# Editing a minibinder against a Bacillales sigma factor

The binder covers a largely helical surface of a sigma-70 family RNA polymerase sigma factor from Bacillales, where aromatic and aliphatic side chains lie among polar and charged ones. The 66-residue minibinder meets it mainly through its fourth helix.

Target: MDLSQPRSENSNVLDTAELWLEDLMNEYGNALVNLVFTYVKDWGKAQEIVQDVFVTCYDHYENHKQITSYKAWVYRIAINRAKDATRTAWFRRVLVLNNFFSHIQSKQPSPEKLYENHESQSKLVQAVLSLPLKYREVVLLYYYEELSIKEISNVLNKNQNTIKSRLMRARESLRMILEGSDLNG

Starting binder: MRKYFEKLPEEDQEVFKFLLKKFMESLGYKNYTFDELINIVEKEKDGLYEPKFMFLYKNYKFYESL

Structure prediction before any mutation:
Amino acid sequence: MDLSQPRSENSNVLDTAELWLEDLMNEYGNALVNLVFTYVKDWGKAQEIVQDVFVTCYDHYENHKQITSYKAWVYRIAINRAKDATRTAWFRRVLVLNNFFSHIQSKQPSPEKLYENHESQSKLVQAVLSLPLKYREVVLLYYYEELSIKEISNVLNKNQNTIKSRLMRARESLRMILEGSDLNG
Amino acid sequence: MRKYFEKLPEEDQEVFKFLLKKFMESLGYKNYTFDELINIVEKEKDGLYEPKFMFLYKNYKFYESL
Repeated sequence: MDLSQPRSENSNVLDTAELWLEDLMNEYGNALVNLVFTYVKDWGKAQEIVQDVFVTCYDHYENHKQITSYKAWVYRIAINRAKDATRTAWFRRVLVLNNFFSHIQSKQPSPEKLYENHESQSKLVQAVLSLPLKYREVVLLYYYEELSIKEISNVLNKNQNTIKSRLMRARESLRMILEGSDLNG
Repeated sequence: MRKYFEKLPEEDQEVFKFLLKKFMESLGYKNYTFDELINIVEKEKDGLYEPKFMFLYKNYKFYESL
């Protein structure tokens, strides 16, 4: 460190960065766990990935002033980390096992679904999670995370017309899946 | 979570309360008031109660919009 970096800079950076990170974690932590869960389909793994997201945020504190939207920035990091996790041998094994068990059970809904009306909403969750990733992402960001089209465009680095088109197609696909079920009424 | 709930229309508040009660009963929390349940959810960190419940509630809202 040279003479151009006074003592106050180092002190302020450490205290300010920790407080800044704590604010991000309090504001976005739970939302990011939900988002990452839809990629890795495992709550514990989602929590681990979100912790890694915030470590990444901390490492980038000195560049944070260049960020026009902290929400978009943090979500982009989380999505990239979640996608990386889906390329691991662990996830391939989980996906294969889940697909295998779904096939065995696919001809009979769970007993709980036969007896309760809220099971139609559980069918929606399963339908959303079964969507191709590009449609699943926009549904989750728009309806579950309540991002604007502009924010989603920034997070996914896609133009707004692409986001709107994907949302429309996803809604159509979900309606068809739910209407093909007697539980949708 | 409590502030989110307080901003909801009254109709949605009733649905929110019902869903939280059912969610927490599935975790073994029976005979609790809504205030007690929301406090438990907000303070619990390792069980992921708040993100899991908020996901359930947002799914209900999305289902309504279809």

All structures and binding outcomes here are computed, not measured. Each mutant is compared with the baseline, the best design so far. Edited residues belong to the binder, and the partners they touch belong to the target.

## Lysine 58 to phenylalanine, phenylalanine 62 to proline

Lys58 bonds to Tyr144's backbone and pairs with Glu146, while Phe62 rests against Leu124, Val139, Tyr143, Tyr144 and Leu174. Say we make both edits: gain, loss or no real change?

Result: A predicted loss. The mutant cannot be placed reliably. Lost charge, lost aromatic packing or proline's disruption of the helix could each be responsible.

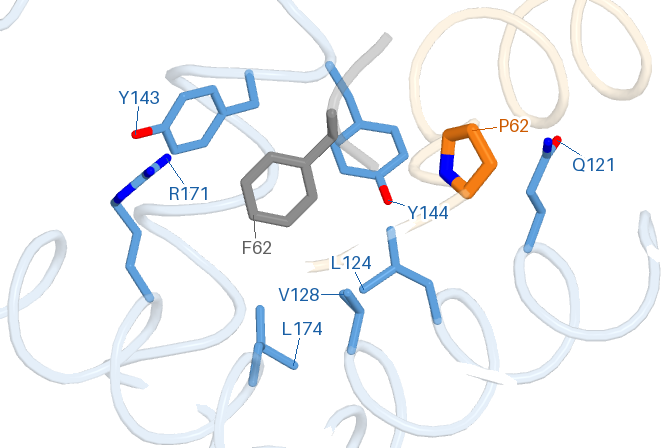
Phenylalanine 62 to proline, overlaid on the baseline pose near target Leu124, Tyr143 and Tyr144, with the old side chain gray, the new orange and target residues blue. Only one of the repeated predictions is pictured each time, with dashes for its possible hydrogen bonds; the text follows the consensus of the predictions, so the two can differ.

## Glutamate 50 to leucine, serine 65 to proline

Glu50 hydrogen-bonds to Asn30, and Ser65 to Arg171. Is this pair worth trying?

Result: Probably not; binding is predicted to fall. No dependable pose emerges. Neither new side chain can hydrogen-bond, and proline may distort the helix's end.

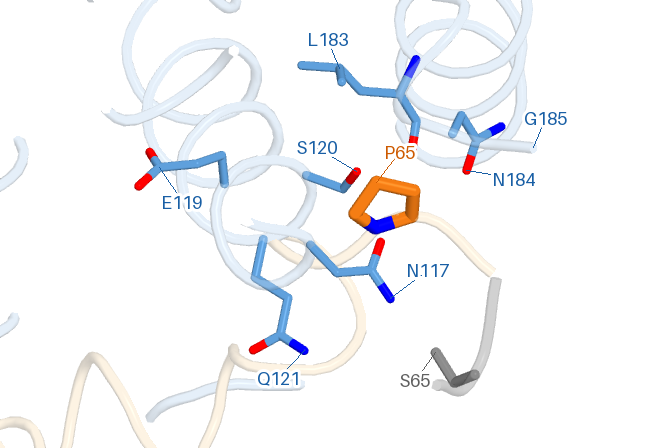
Serine 65 to proline, overlaid on the baseline pose near target Glu119, Ser120 and Gln121.

## Leucine 66 to tyrosine

The terminal Leu66 lies against Arg171 and Arg175. Does tyrosine favor or disfavor binding?

Result: It is predicted to disfavor binding. The mutant's placement is uncertain, so the cause is unclear, though the larger ring may fit poorly.

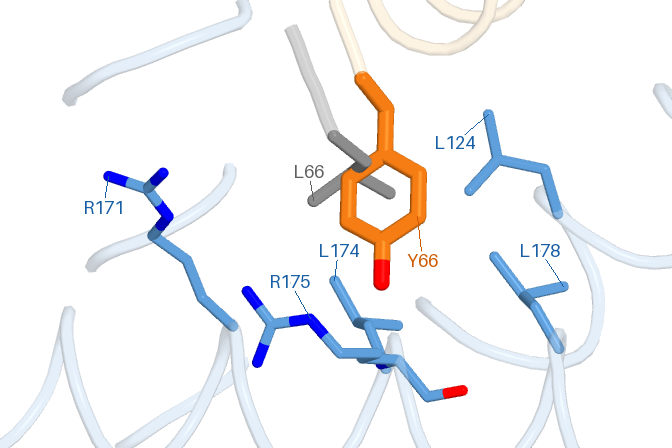
Leucine 66 to tyrosine, with target Arg171, Leu174 and Arg175.

## Aspartate 46 to serine

Asp46 sits in a loop without lasting target contact. Does serine enhance binding?

Result: Yes, predicted binding is enhanced, and this becomes the baseline. Ser46's backbone bonds to Gln47, and binder Phe55 reaches Phe100. Since the bond uses the backbone, serine may help indirectly by letting the loop settle.

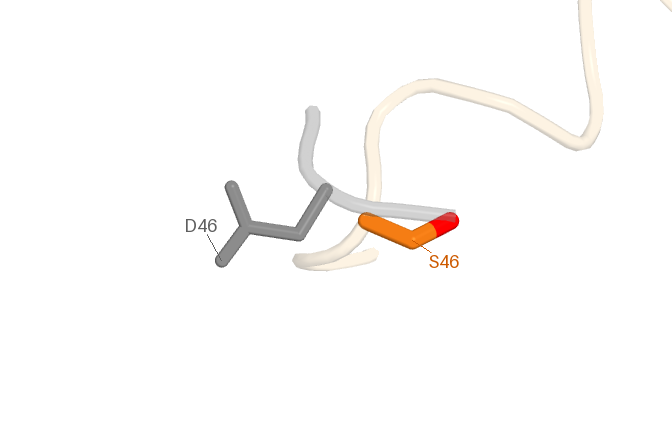
Aspartate 46 to serine, with no target residue close enough to draw.

## Leucine 56 to threonine, asparagine 59 to tyrosine

Leu56 grazes Gln121, while Asn59 hydrogen-bonds to Tyr144 and Gln121's backbone. Good or bad for binding?

Result: Bad, with a large predicted drop and no trustworthy pose. Tyrosine may crowd the space beside Tyr144, although the edits cannot be separated.

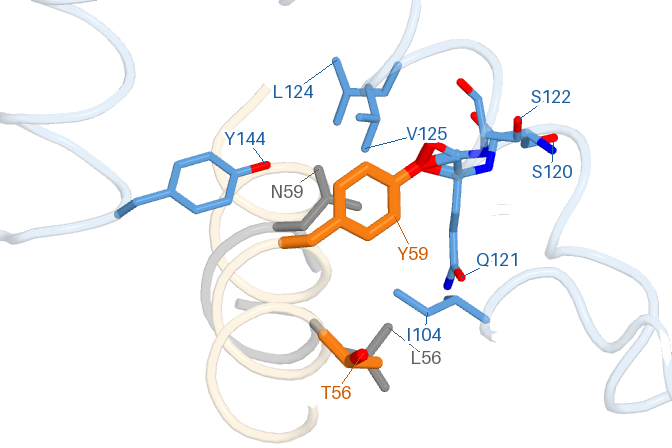
Asparagine 59 to tyrosine and leucine 56 to threonine, with target Gln121, Val125 and Tyr144.

## Proline 51 to leucine, tyrosine 60 to phenylalanine

Pro51 nestles against Val33, Asn34 and Trp43, and Tyr60 touches Gln121. Would these edits bring gain, loss or no real change?

Result: A predicted loss. Phe60 keeps its contact, but Leu51 retains only Asn34. Binder Ser46, Glu50 and Lys52 also lose interactions, suggesting that proline helps position this end of the helix.

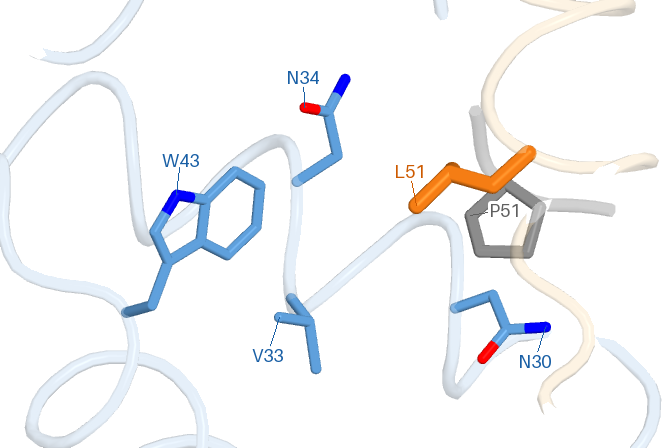
Proline 51 to leucine, with target Val33, Asn34 and Trp43.

## Lysine 52 to isoleucine, tyrosine 63 to glycine

Lys52 leans on Trp43, and Tyr63 on Ser120, Leu124 and Leu178. Are these edits worth making?

Result: Probably not; predicted binding falls sharply, and the pose is unresolved. Glycine removes a packing side chain and tends to loosen helices, but isoleucine may contribute too.

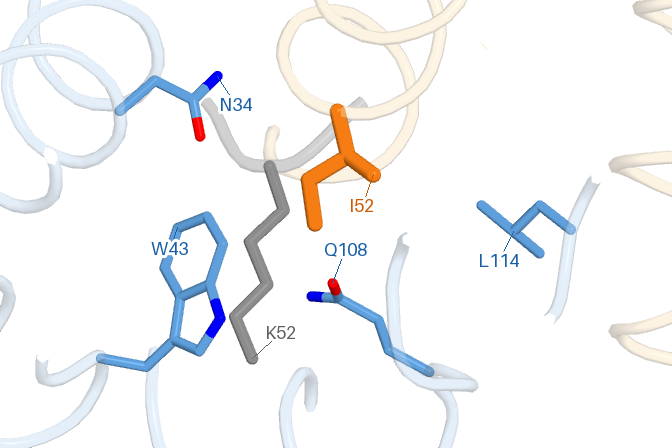
Lysine 52 to isoleucine, with target Asn34 and Trp43.

## Leucine 56 to glutamate, asparagine 59 to threonine

Leu56 only brushes Gln121, and Asn59 bonds to Gln121 and Tyr144. Does this pair favor or disfavor binding?

Result: It strongly favors predicted binding, and both edits are kept. The pose shifts, and Glu56 hydrogen-bonds to Ser122's side chain and backbone. Thr59 preserves the Tyr144 bond while touching Leu124 and Val125, a mixed setting that plausibly suits its hydroxyl and methyl groups. Binder Phe62 gains Val128, though contacts with Glu146 and Phe100 are lost.

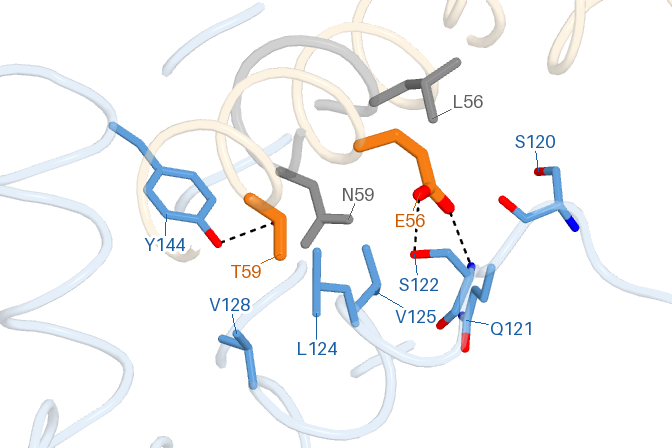
Asparagine 59 to threonine and leucine 56 to glutamate, with target Ser122, Leu124, Val125 and Tyr144.

## Glutamine 13 to lysine, glutamate 56 to leucine

Gln13 has no regular target partner, while Glu56 bonds to Ser122 and touches Val125. Is binding enhanced in this mutant?

Result: No, it is predicted to diminish. Lys13 stays unengaged, and Leu56 rests on Gln121. Losing the Ser122 bonds probably outweighs binder Phe55's new contacts with Thr38 and Leu140.

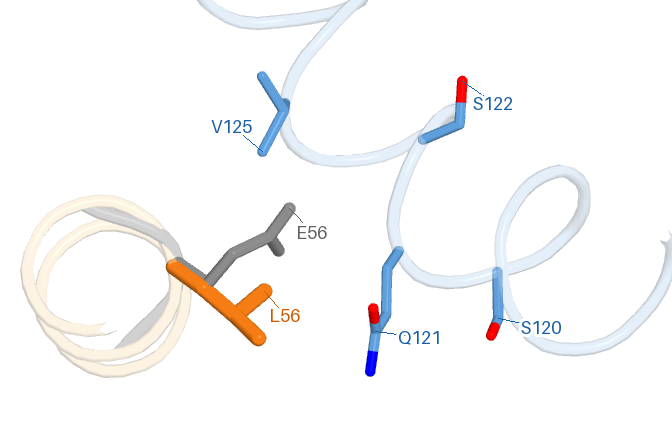
Glutamate 56 to leucine, with target Gln121, Ser122 and Val125.

## Tyrosine 4 to phenylalanine, phenylalanine 55 to leucine

Tyr4 has no persistent contact in this baseline, while Phe55 sits among Asn34, Phe37, Trp43, Val125 and Tyr144. Good or bad for binding?

Result: Good, by prediction, and both edits carry forward. Leu55 keeps the same partners and Phe4 has none. Binder Pro51 gains Asn30, while Phe62 loses Val128. Leucine may fit more comfortably, but the contacts do not clearly explain the gain.

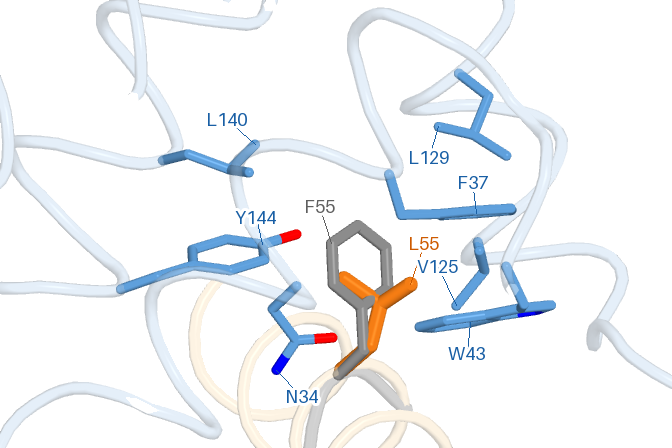
Phenylalanine 55 to leucine, with target Phe37, Trp43, Val125 and Tyr144.

## Lysine 58 to valine

Lys58 lies along Tyr144, bonds to its backbone and now forms a salt bridge with Glu145. Say we substitute valine: gain, loss or no real change?

Result: A large predicted loss. Val58 touches Tyr143 and Tyr144 but forms neither polar interaction, and binder Leu55 and Thr59 lose their hold on Tyr144. Lysine's reach and charge appear to matter.

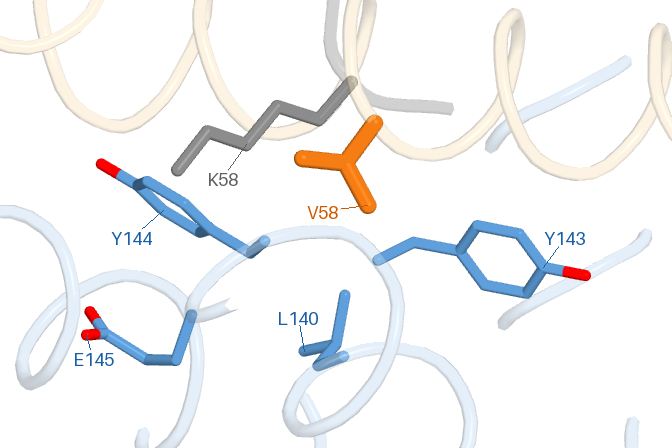
Lysine 58 to valine, with target Tyr143, Tyr144 and Glu145.

## Glutamine 13 to lysine, asparagine 39 to aspartate

Neither Gln13, in the second helix, nor Asn39, in the third, steadily touches the target. Is changing them worthwhile?

Result: Not for binding; little change is expected, and the baseline stays. Neither new charge finds a target partner.

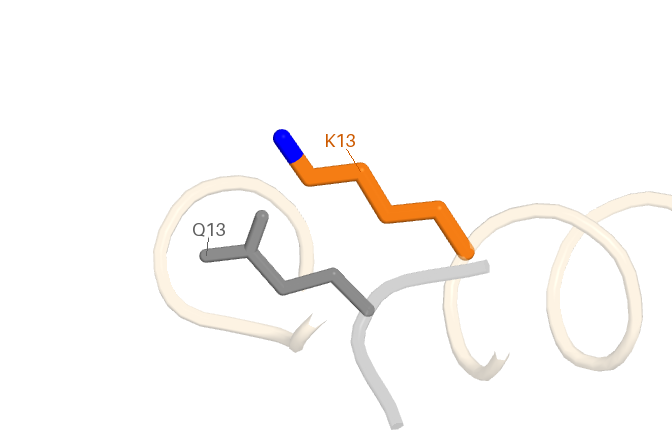
Glutamine 13 to lysine, with no target residue within drawing range.

## Glutamine 13 to lysine

Gln13 still lacks a target partner. Does lysine alone favor or disfavor binding?

Result: Neither, by prediction, so it is not kept. Lys13 remains unengaged, and binder Pro51 loses Asn30 without evident cost. This suggests that the earlier loss with Lys13 and Leu56 came from removing Glu56.

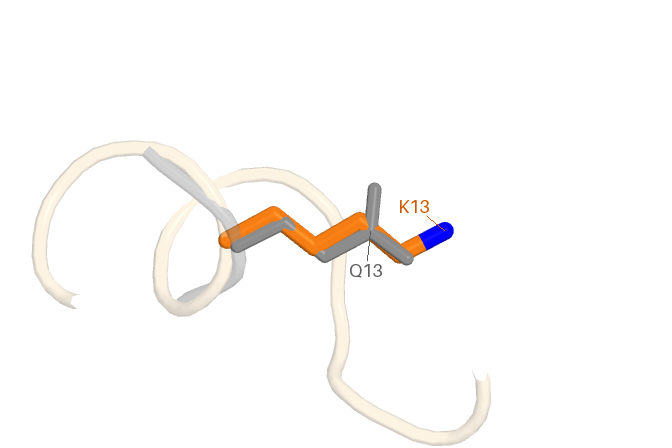
Glutamine 13 to lysine, again without target residues nearby.

## Serine 26 to lysine, tyrosine 63 to isoleucine

Ser26 makes no sustained contact, while Tyr63 rests on Leu124 and Leu178. Does this pair enhance binding?

Result: Yes, predicted binding is enhanced, and both edits join the baseline. Ile63 adds Leu174 and binder Phe62 regains Val128, though Ser65 loses a bond to Arg171. Isoleucine plausibly suits this leucine cluster, but an indirect effect of the unpartnered Lys26 remains possible.

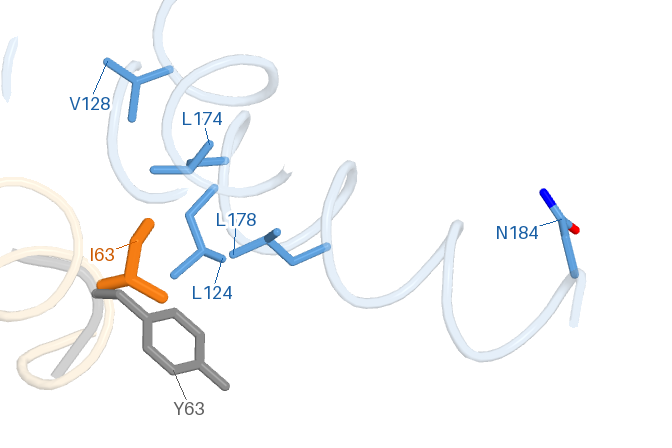
Tyrosine 63 to isoleucine, with target Leu124, Leu174 and Leu178.

## Lysine 26 to serine, leucine 55 to phenylalanine

Lys26 has no steady partner, while Leu55 contacts Asn34, Phe37, Trp43, Val125 and Tyr144. Good or bad for binding?

Result: Bad, by prediction. Ser26 skims Tyr115, and Phe55 adds Thr38 and Leu140, so more contact need not mean a better fit. Leucine again comes out ahead, though both comparisons include another edit.

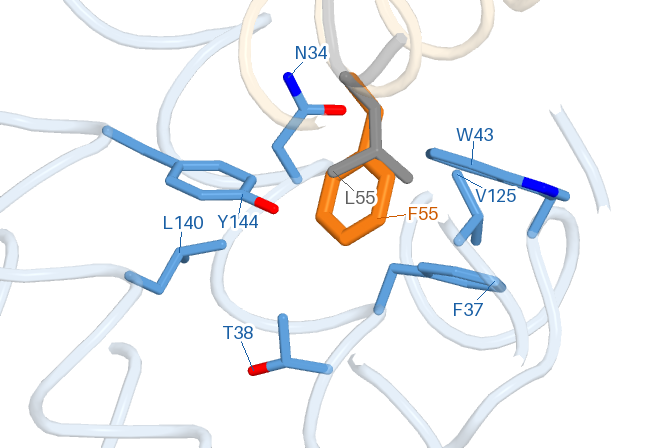
Leucine 55 to phenylalanine, with target Phe37, Thr38, Trp43 and Leu140.

## The best design

The best design carries Phe4, Lys26, Ser46, Leu55, Glu56, Thr59 and Ile63. It is predicted to bind far better than the start, with a confidently modelled interface.

Final binder: MRKFFEKLPEEDQEVFKFLLKKFMEKLGYKNYTFDELINIVEKEKSGLYEPKFMLEYKTYKFIESL

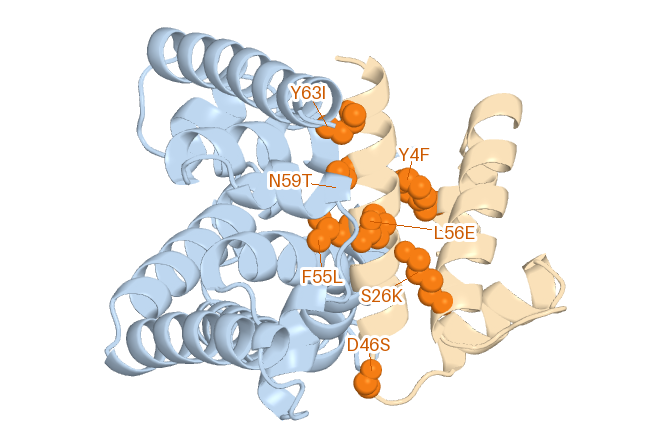
The final complex, with the target pale blue, the binder pale orange and side chains that differ from the start as orange spheres.

## What this target wants

The predictions favor a helix with well-fitted nonpolar side chains: binder Leu55 against target Phe37 and Trp43, Phe62 against Tyr143 and Tyr144, and Ile63 against the leucine cluster. They also favor specific polar partners: binder Glu56 for target Ser122, a compact Thr59 for Tyr144, and a long, positive Lys58 for Glu145 and Tyr144's backbone. Ser46 is preferred in the loop, and Pro51 and Leu66 appear worth keeping.

The predictions argue against valine at binder position 58 and tyrosine at 66. Less certainly, because these edits come in pairs, they disfavor leucine at 56, aromatic rings at 55 or 59, glycine at 63 and new prolines in the binding helix.